Fitting a nanobody to the molybdopterin synthase catalytic subunit

How does a protein grip a surface where charged side chains, exposed backbone and small greasy patches lie side by side? Covering polar groups means stripping away water, and that cost has to be repaid with well-placed partners. This was the problem posed by our target, the catalytic subunit of molybdopterin synthase.

The target sequence was: MSDPRIGGIATFTGFVRGDPGVIAVEFDCSDAFIEDKLNEIAENLKKREGIVDVKIEHNRGRLNVGEQIAHFVVAGAHREEILSTLADAINRVKEQVHVSMREIRA

The starting nanobody was: QVQLVESGGGLVQPGGRLRLSCAASGFTFSDYNMQWYRQSPGTERELVAAINKSGSITDYGDSVKGRFTISRDNAKTTVYLEMNSLKPEDTATYYCSAFTDSEDYWGRGTQVTVSS

The predicted pose of the binder on its target:
């Protein structure tokens, strides 16, 4: 991201946690579904005042403990809208994308 | 105790239609996403459709998109699968599911057979 309106960039990377008994997480969603939902979330959030760009990447299929689930980038003018937008992006992915997510247990 | 009970399966000709139901009990139905999976002999269980808690978001497997519709009625604690334009490759045992933080819940399955 390169834009003179950017005063800050915040990122979040989510990983599969090793909660007791968990060895992996499965995301069975279709490629079209996840692409459409991530684009919809990012386009909606980047319309917020002070936000320059929102980028979200999300893996699918079976992910073992320690593997990356998703990566979020929010660029904007000031800290307050950047951090609130990042938190909202994470929550929307959890609510709107993880419709078939399941934990695989030993 | 959680129970998921599928019904509505049967034998149908190619091009036909069926409506599957999954009656849920033993948990707060409206708190969970629901899915339909299917499995035929010699294959892995595959996602057919998924629906979020409110029913506002749905996902479909590529082979069924445009032909199948998932829906839910939270007041009746039931999830449905409307199956149109059925093909022989849709022949499978169909399972409804709900995945929680501690346990995966699966129904017993209902057989769908598409044959002339």
């Amino acid at each position: 991201m390169s834009d003179p309106r950017i005063g800050g960039i915040a990122t979040f990377t989510g990983f599969v946690r090793g909660d007791p008994g968990v060895i992996a997480v499965e995301f069975d969603c279709s490629d079209a579904f996840i692409e459409d939902k991530l684009n919809e979330i990012a386009e909606n959030l980047k319309k917020r005042e002070g936000i320059v760009d929102v980028k979200i990447e999300h893996n699918r299929g079976r992910l073992n403990v320690g593997e990356q689930i998703a990566h979020f980038v929010v660029a904007g003018a000031h800290r307050e809208e950047i951090l609130s937008t990042l938190a909202d992006a994470i929550n929307r992915v959890k609510e709107q994308v993880h419709v078939s997510m399941r934990e695989i247990r030993a | 105790q959680v129970q998921l009970v599928e019904s509505g399966g049967g034998l149908v000709q190619p091009g036909g239609r069926l409506r599957l139901s999954c009656a849920a009990s033993g948990f707060t139905f409206s708190d969970y996403n629901m899915q339909w999976y299917r499995q035929s002999p010699g294959t892995e269980r595959e996602l057919v459709a998924a629906i979020n808690k409110s029913g506002s978001i749905t996902d479909y497997g590529d082979s069924v998109k445009g032909r199948f519709t998932i829906s839910r009625d939270n007041a009746k604690t039931t999830v449905y699968l409307e199956m149109n334009s059925l093909k022989p490759e849709d022949t499978a045992t169909y399972y409804c599911s709900a995945f929680t933080d501690s346990e995966d819940y699966w129904g017993r399955g209902t057989q769908v057979t598409v044959s002339s």

All structures and binding changes here were computed, and none was measured in the lab. Residues are numbered sequentially along each chain, without an antibody numbering scheme. Each design was compared with the best so far, the template, and its mutations were carried forward only if it took over that role.

We begin in the binder's CDR1, with p.Asn33Arg. The asparagine had hydrogen-bonded to the backbone of target His98 and rested against target Val99. Predicted binding dropped steeply. No reliable pose emerged, so we can only infer that a long, charged side chain did not fit where a short amide had met the backbone.

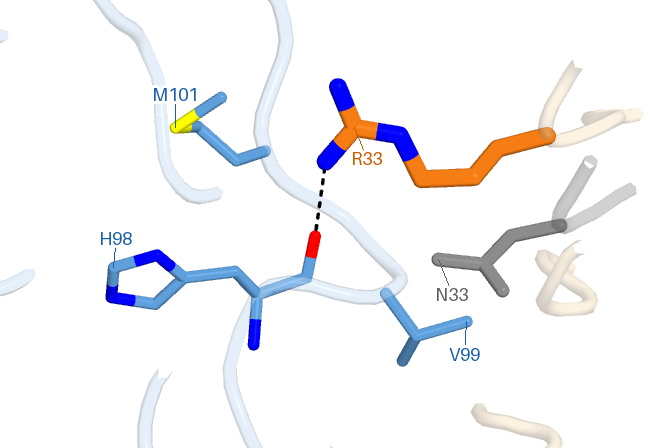
The p.Asn33Arg site near target His98, Val99 and Met101, with the old side chain gray, the new one orange and target residues blue. Throughout, dashed lines are the polar contacts of just the one model drawn; the discussion ignores those that don't recur across predictions.

In CDR2, p.Asp59Tyr replaced an aspartate that hydrogen-bonded to both the side chain and backbone of target Ser30 and touched target Phe33. The computed verdict was impaired binding. Tyrosine lay against target Cys29 and Phe33 and kept only the backbone bond. In this setting, the ring perhaps failed to repay the lost polar contact.

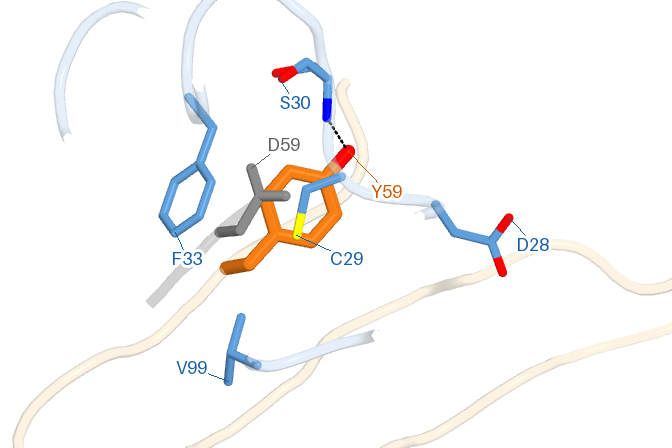
The p.Asp59Tyr site with target Cys29, Ser30 and Phe33.

In CDR3, p.Phe99Thr exchanged a ring that leaned on target Arg102. This variant was predicted to bind more strongly, and it became the template. Threonine still touched that arginine, which now also met binder Tyr37, while binder Ile57 reached target Lys37. A smaller side chain may have let the surfaces settle together.

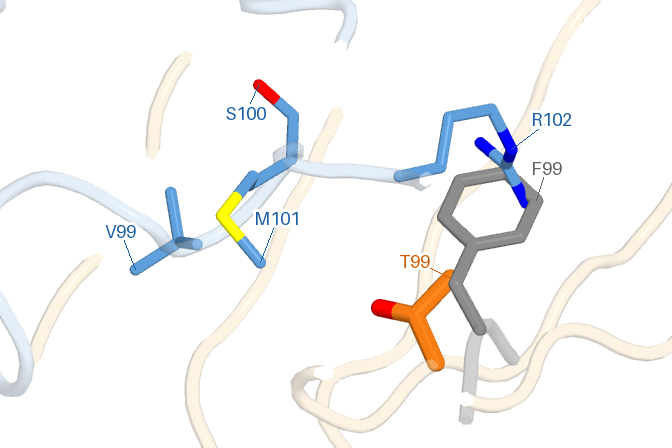
The p.Phe99Thr site beside target Val99 to Arg102.

The next design combined p.Ile57Trp with p.Thr99Gln. The CDR2 isoleucine had contacted target Phe33, Lys37, Gln96 and Val99, and the threonine target Arg102. The variant showed greatly reduced binding in the prediction. It had no dependable pose; both replacements were larger, so crowding was plausible, but neither could be singled out.

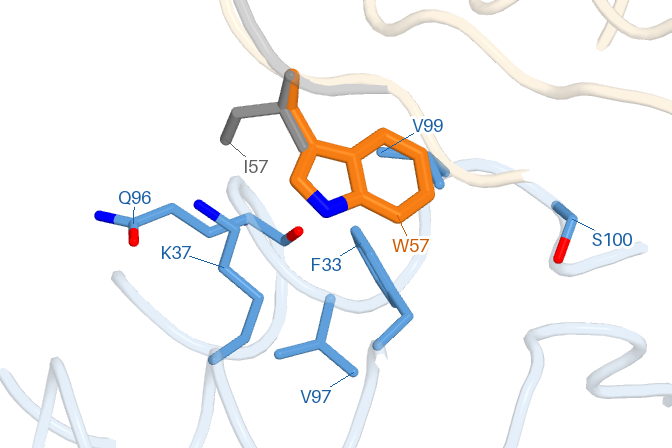
The p.Ile57Trp site, laid onto the template's pose, with target Phe33, Lys37, Gln96 and Val99.

Then p.Asp104Glu lengthened a CDR3 acid that, in this template, formed a salt bridge with target Arg102. Taken on its own, it appeared to disfavor binding in the model. The bridge survived, while binder Ile57 lost touch with target Lys37. The extra methylene may have shifted the fit, and keeping the charge was apparently not enough.

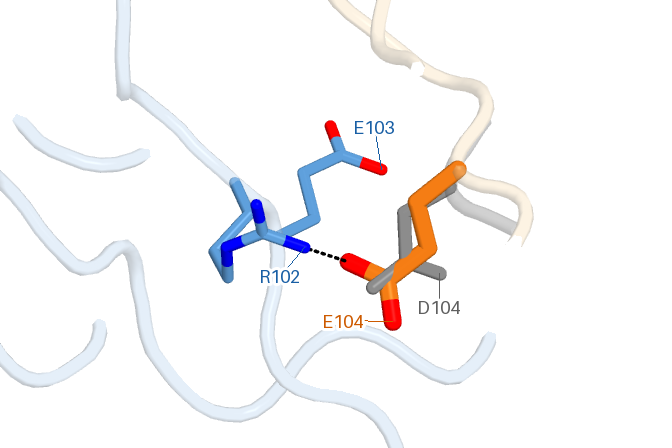
The p.Asp104Glu site with target Arg102 and Glu103.

Binder Ser97, also in CDR3, hydrogen-bonded to the same arginine. Variant p.Ser97Tyr came back with a large predicted loss in affinity. The ring lay against target Arg102 and bonded to the backbone of Glu103, but binder Asp104 now sat near that like-charged glutamate, and binder Asn33 left target Val99. The bulk seemed to have displaced its neighbors.

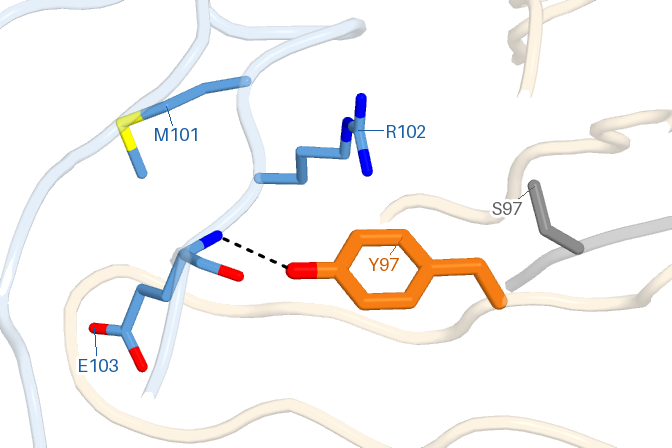
The p.Ser97Tyr site with target Met101, Arg102 and Glu103.

Back in CDR2, p.Ile57Phe came with p.Thr58Ile. The isoleucine had spanned target Phe33, Lys37, Gln96 and Val99, whereas the threonine only grazed Phe33. Predicted binding fell. Phenylalanine touched just Glu95 and Gln96 of the target, and position 58 stayed marginal. A poorly seated ring was a possible cause, though the mutations were not separated.

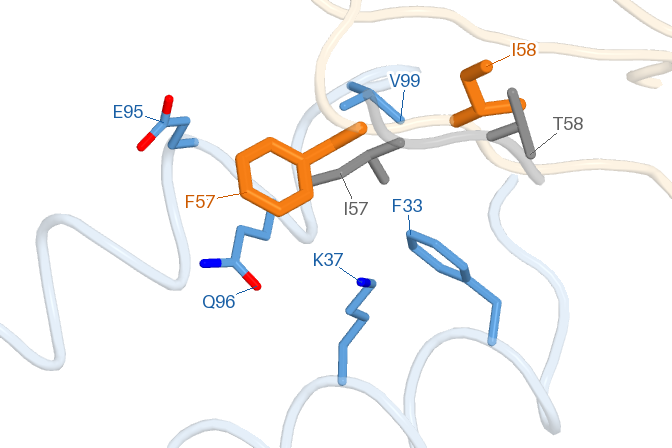
The p.Ile57Phe and p.Thr58Ile sites with target Phe33, Glu95 and Gln96.

With p.Thr99Val, the threonine lying against target Arg102 traded its hydroxyl for a methyl group. The verdict was a severe impairment of modelled binding. Valine kept that contact, and the changes elsewhere hardly explained so large an effect. Since the two residues are nearly the same shape, the hydroxyl presumably mattered in these polar surroundings.

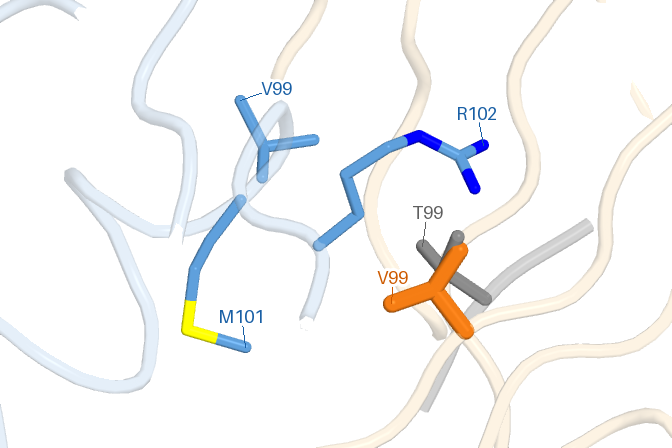
The p.Thr99Val site with target Val99, Met101 and Arg102.

In CDR1, p.Asn33Trp replaced the amide that met the backbone of target His98 and the side chain of Val99. This variant was expected to bind far less strongly. As with arginine, no trustworthy pose was found. Two chemically different large residues had fared alike, suggesting a need for asparagine's compactness, its hydrogen bond, or both.

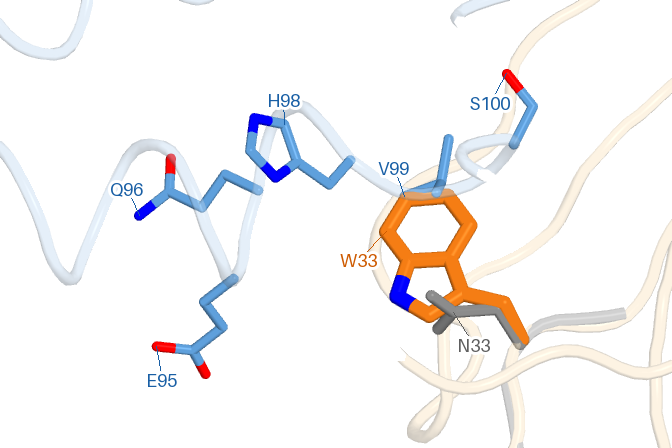
The p.Asn33Trp site, laid onto the template's pose, with target Gln96, His98 and Val99.

Another design paired p.Ile57Ser with p.Asp59Tyr, removing the isoleucine's broad hydrophobic contact and the aspartate's bonds to target Ser30. It showed improved predicted binding and became the template. Serine hydrogen-bonded to the backbone of target Gln96, tyrosine covered target Cys29, Ser30 and Phe33, and binder Asn52 gained a bond to the backbone of target Glu95. Tyrosine alone had been unfavorable earlier, so serine may have made room for it or brought a benefit of its own.

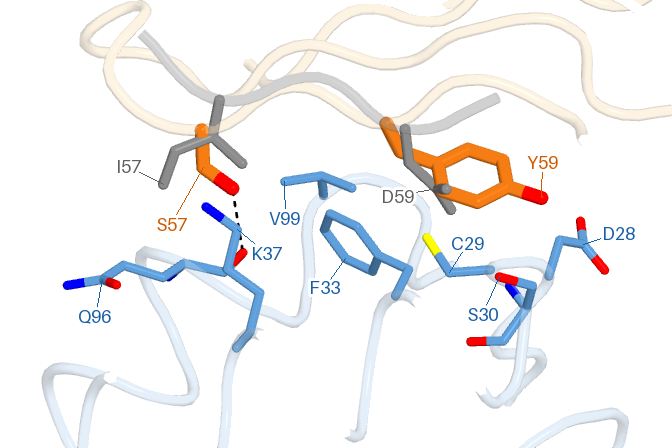
The p.Ile57Ser and p.Asp59Tyr sites with target Cys29, Ser30, Phe33 and Gln96.

Next, p.Ser57Asn altered that new partner of the target's Gln96 backbone. By itself, it appeared to disfavor predicted binding strongly. Yet asparagine kept the bond and added another to target Lys37. The contacts did not account for this result.

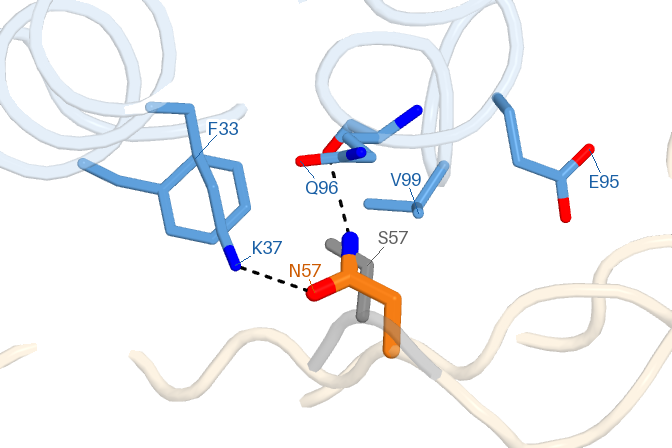
The p.Ser57Asn site with target Lys37, Glu95 and Gln96.

Then p.Thr58Ile returned alongside p.Asp104Ser, changing a residue that brushed target Phe33 and the acid bridged to target Arg102. The pair gave a predicted gain in affinity and became the template. Isoleucine remained peripheral, while serine both bonded to and lay against the arginine, and binder Ser102 gained a backbone bond to target Arg105. A neutral hydroxyl may have been cheaper to bury than a carboxylate, but the credit could not be divided.

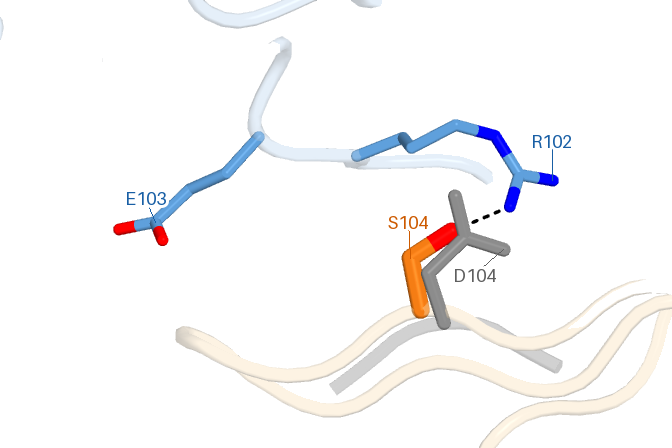
The p.Asp104Ser site with target Arg102 and Glu103.

The combination of p.Tyr59Val and p.Ser104Ala changed the ring over target Cys29, Ser30 and Phe33 and the hydroxyl bonded to target Arg102. Computed binding dropped sharply. Valine no longer reached Ser30, alanine made no lasting contact, and the backbone bond to target Arg105 disappeared. Weakening two separate patches at once could have been responsible.

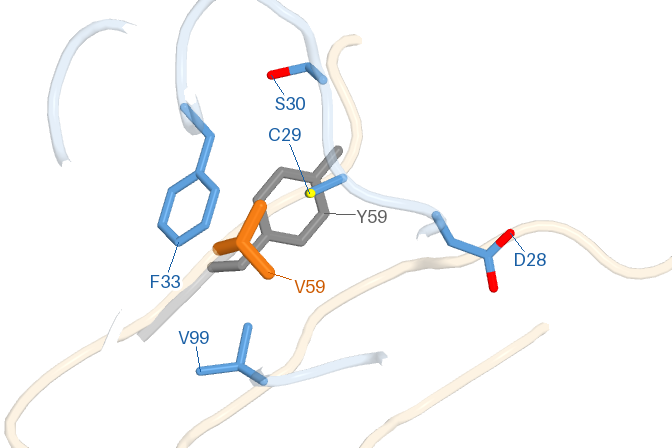
The p.Tyr59Val site with target Cys29, Ser30 and Phe33.

With p.Tyr59Asp, the same ring gave way to the original aspartate. The verdict was essentially no change in predicted binding, and the template kept its tyrosine. Aspartate restored both hydrogen bonds to target Ser30 and still touched Cys29 and Phe33. Polar bonding and aromatic packing seemed about equally useful here, hinting that serine had mattered more in the earlier pairing.

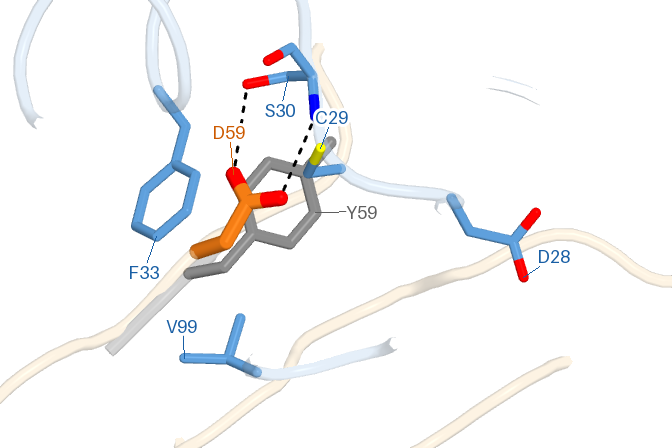
The p.Tyr59Asp site with target Asp28, Cys29, Ser30 and Phe33.

Together, p.Ser57Gly and p.Tyr59Leu replaced the residues contacting target Gln96 and the patch around target Ser30. This variant was predicted to bind much less strongly. Glycine merely skimmed the target, leucine touched Cys29, Phe33 and Val99, and binder Asn33 lost both of its contacts. Either mutation might have unseated CDR2 and disturbed CDR1 in turn.

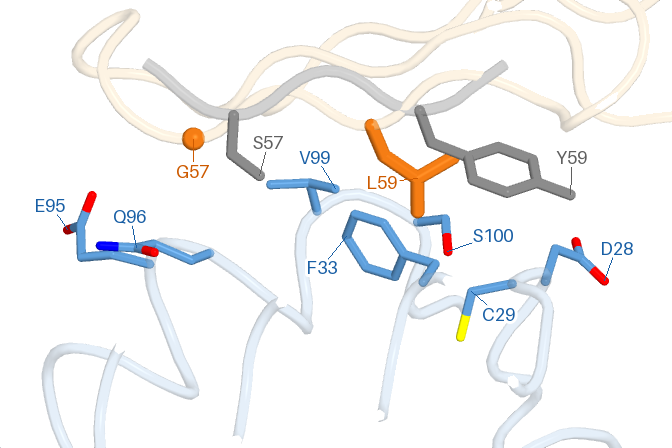
The p.Ser57Gly and p.Tyr59Leu sites with target Cys29, Phe33, Gln96 and Val99.

In CDR3, p.Ala98Phe accompanied p.Ser102Asp. The alanine had scarcely met target Arg102, and the serine's backbone had bonded to target Arg105. The variant showed greatly reduced binding in the model. Phenylalanine found no stable partner, and aspartate merely kept the backbone bond. Binder Gln35 and Ser97 lost their bonds to target Arg102, and binder Asp101 its salt bridge to target Lys94, suggesting that one or both mutations had distorted the loop.

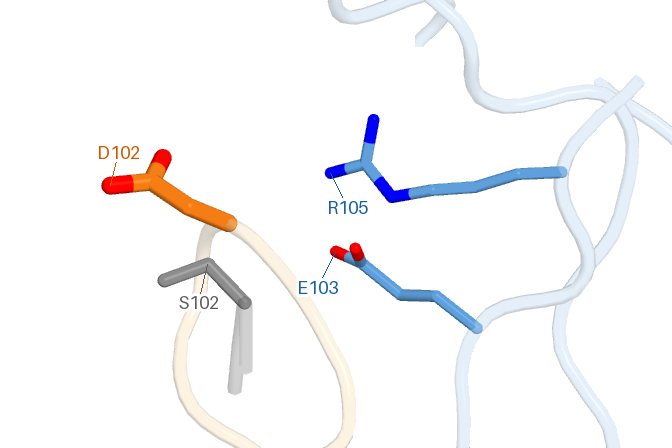
The p.Ser102Asp site with target Glu103 and Arg105.

With p.Ser57Tyr, a ring replaced the serine bonded to the backbone of target Gln96. Taken alone, it appeared to disfavor predicted binding heavily. Tyrosine rested on target Glu95 and Gln96 without that bond, and binder Asn52 lost its hold on the Glu95 backbone. The ring probably kept CDR2 from approaching closely.

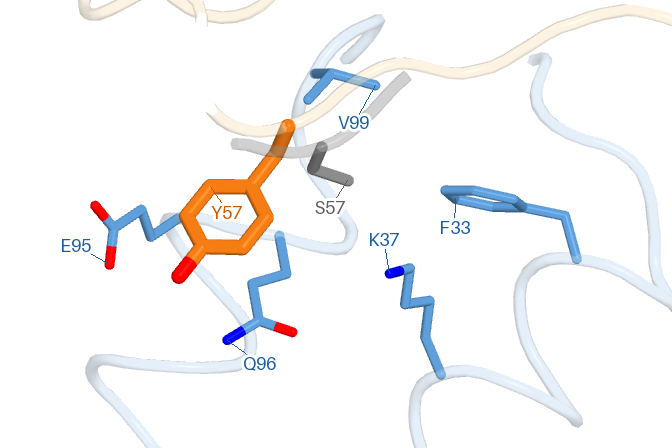
The p.Ser57Tyr site with target Glu95, Gln96 and Val99.

Binder Ala50, at the base of CDR2, sat against target Val99. Variant p.Ala50Pro gave a predicted loss in affinity. Proline also reached target Ser100, but binder Gln35 lost contact there, and binder Thr99 lost a bond to the backbone of target Met101. Proline's constrained backbone may have strained the strand.

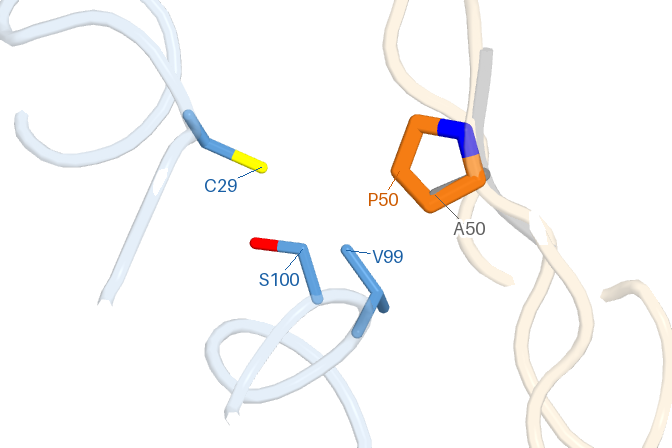
The p.Ala50Pro site with target Cys29, Val99 and Ser100.

The best design overall therefore carried p.Ile57Ser, p.Thr58Ile, p.Asp59Tyr, p.Phe99Thr and p.Asp104Ser. It had a confidently modelled interface and was predicted to bind far better than the start.

Its sequence was: QVQLVESGGGLVQPGGRLRLSCAASGFTFSDYNMQWYRQSPGTERELVAAINKSGSSIYYGDSVKGRFTISRDNAKTTVYLEMNSLKPEDTATYYCSATTDSESYWGRGTQVTVSS

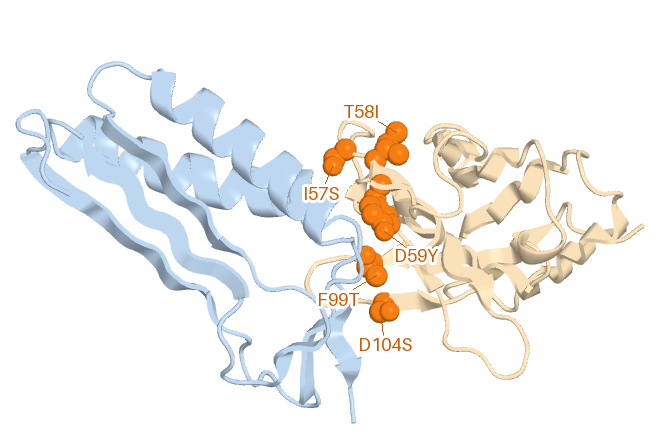
The final complex, with the target pale blue, the binder pale orange and the side chains that differ from the start as orange spheres.

So what did this target want? The predictions favored compact polar residues along its stretch from Glu95 to Arg102. On the binder, Asn33, Gln35, Asn52, Ser57 and Thr99 all bonded to that backbone, with Ala50 fitting against target Val99. Around target Arg102, the predictions favored the small hydroxyl-bearing side chains of binder Ser97, Thr99 and Ser104, the last supported only by paired mutations. Binder Tyr37 and Asp101 added polar links to target Asp28 and Lys94. Binder position 59 accepted either tyrosine or aspartate in the final setting.

The predictions argued against large residues at binder positions 33 and 97, rings or even asparagine at 57, valine at 99, glutamate at 104 and proline at 50. On this surface, they generally favored a short side chain with a well-placed hydrogen bond over added bulk.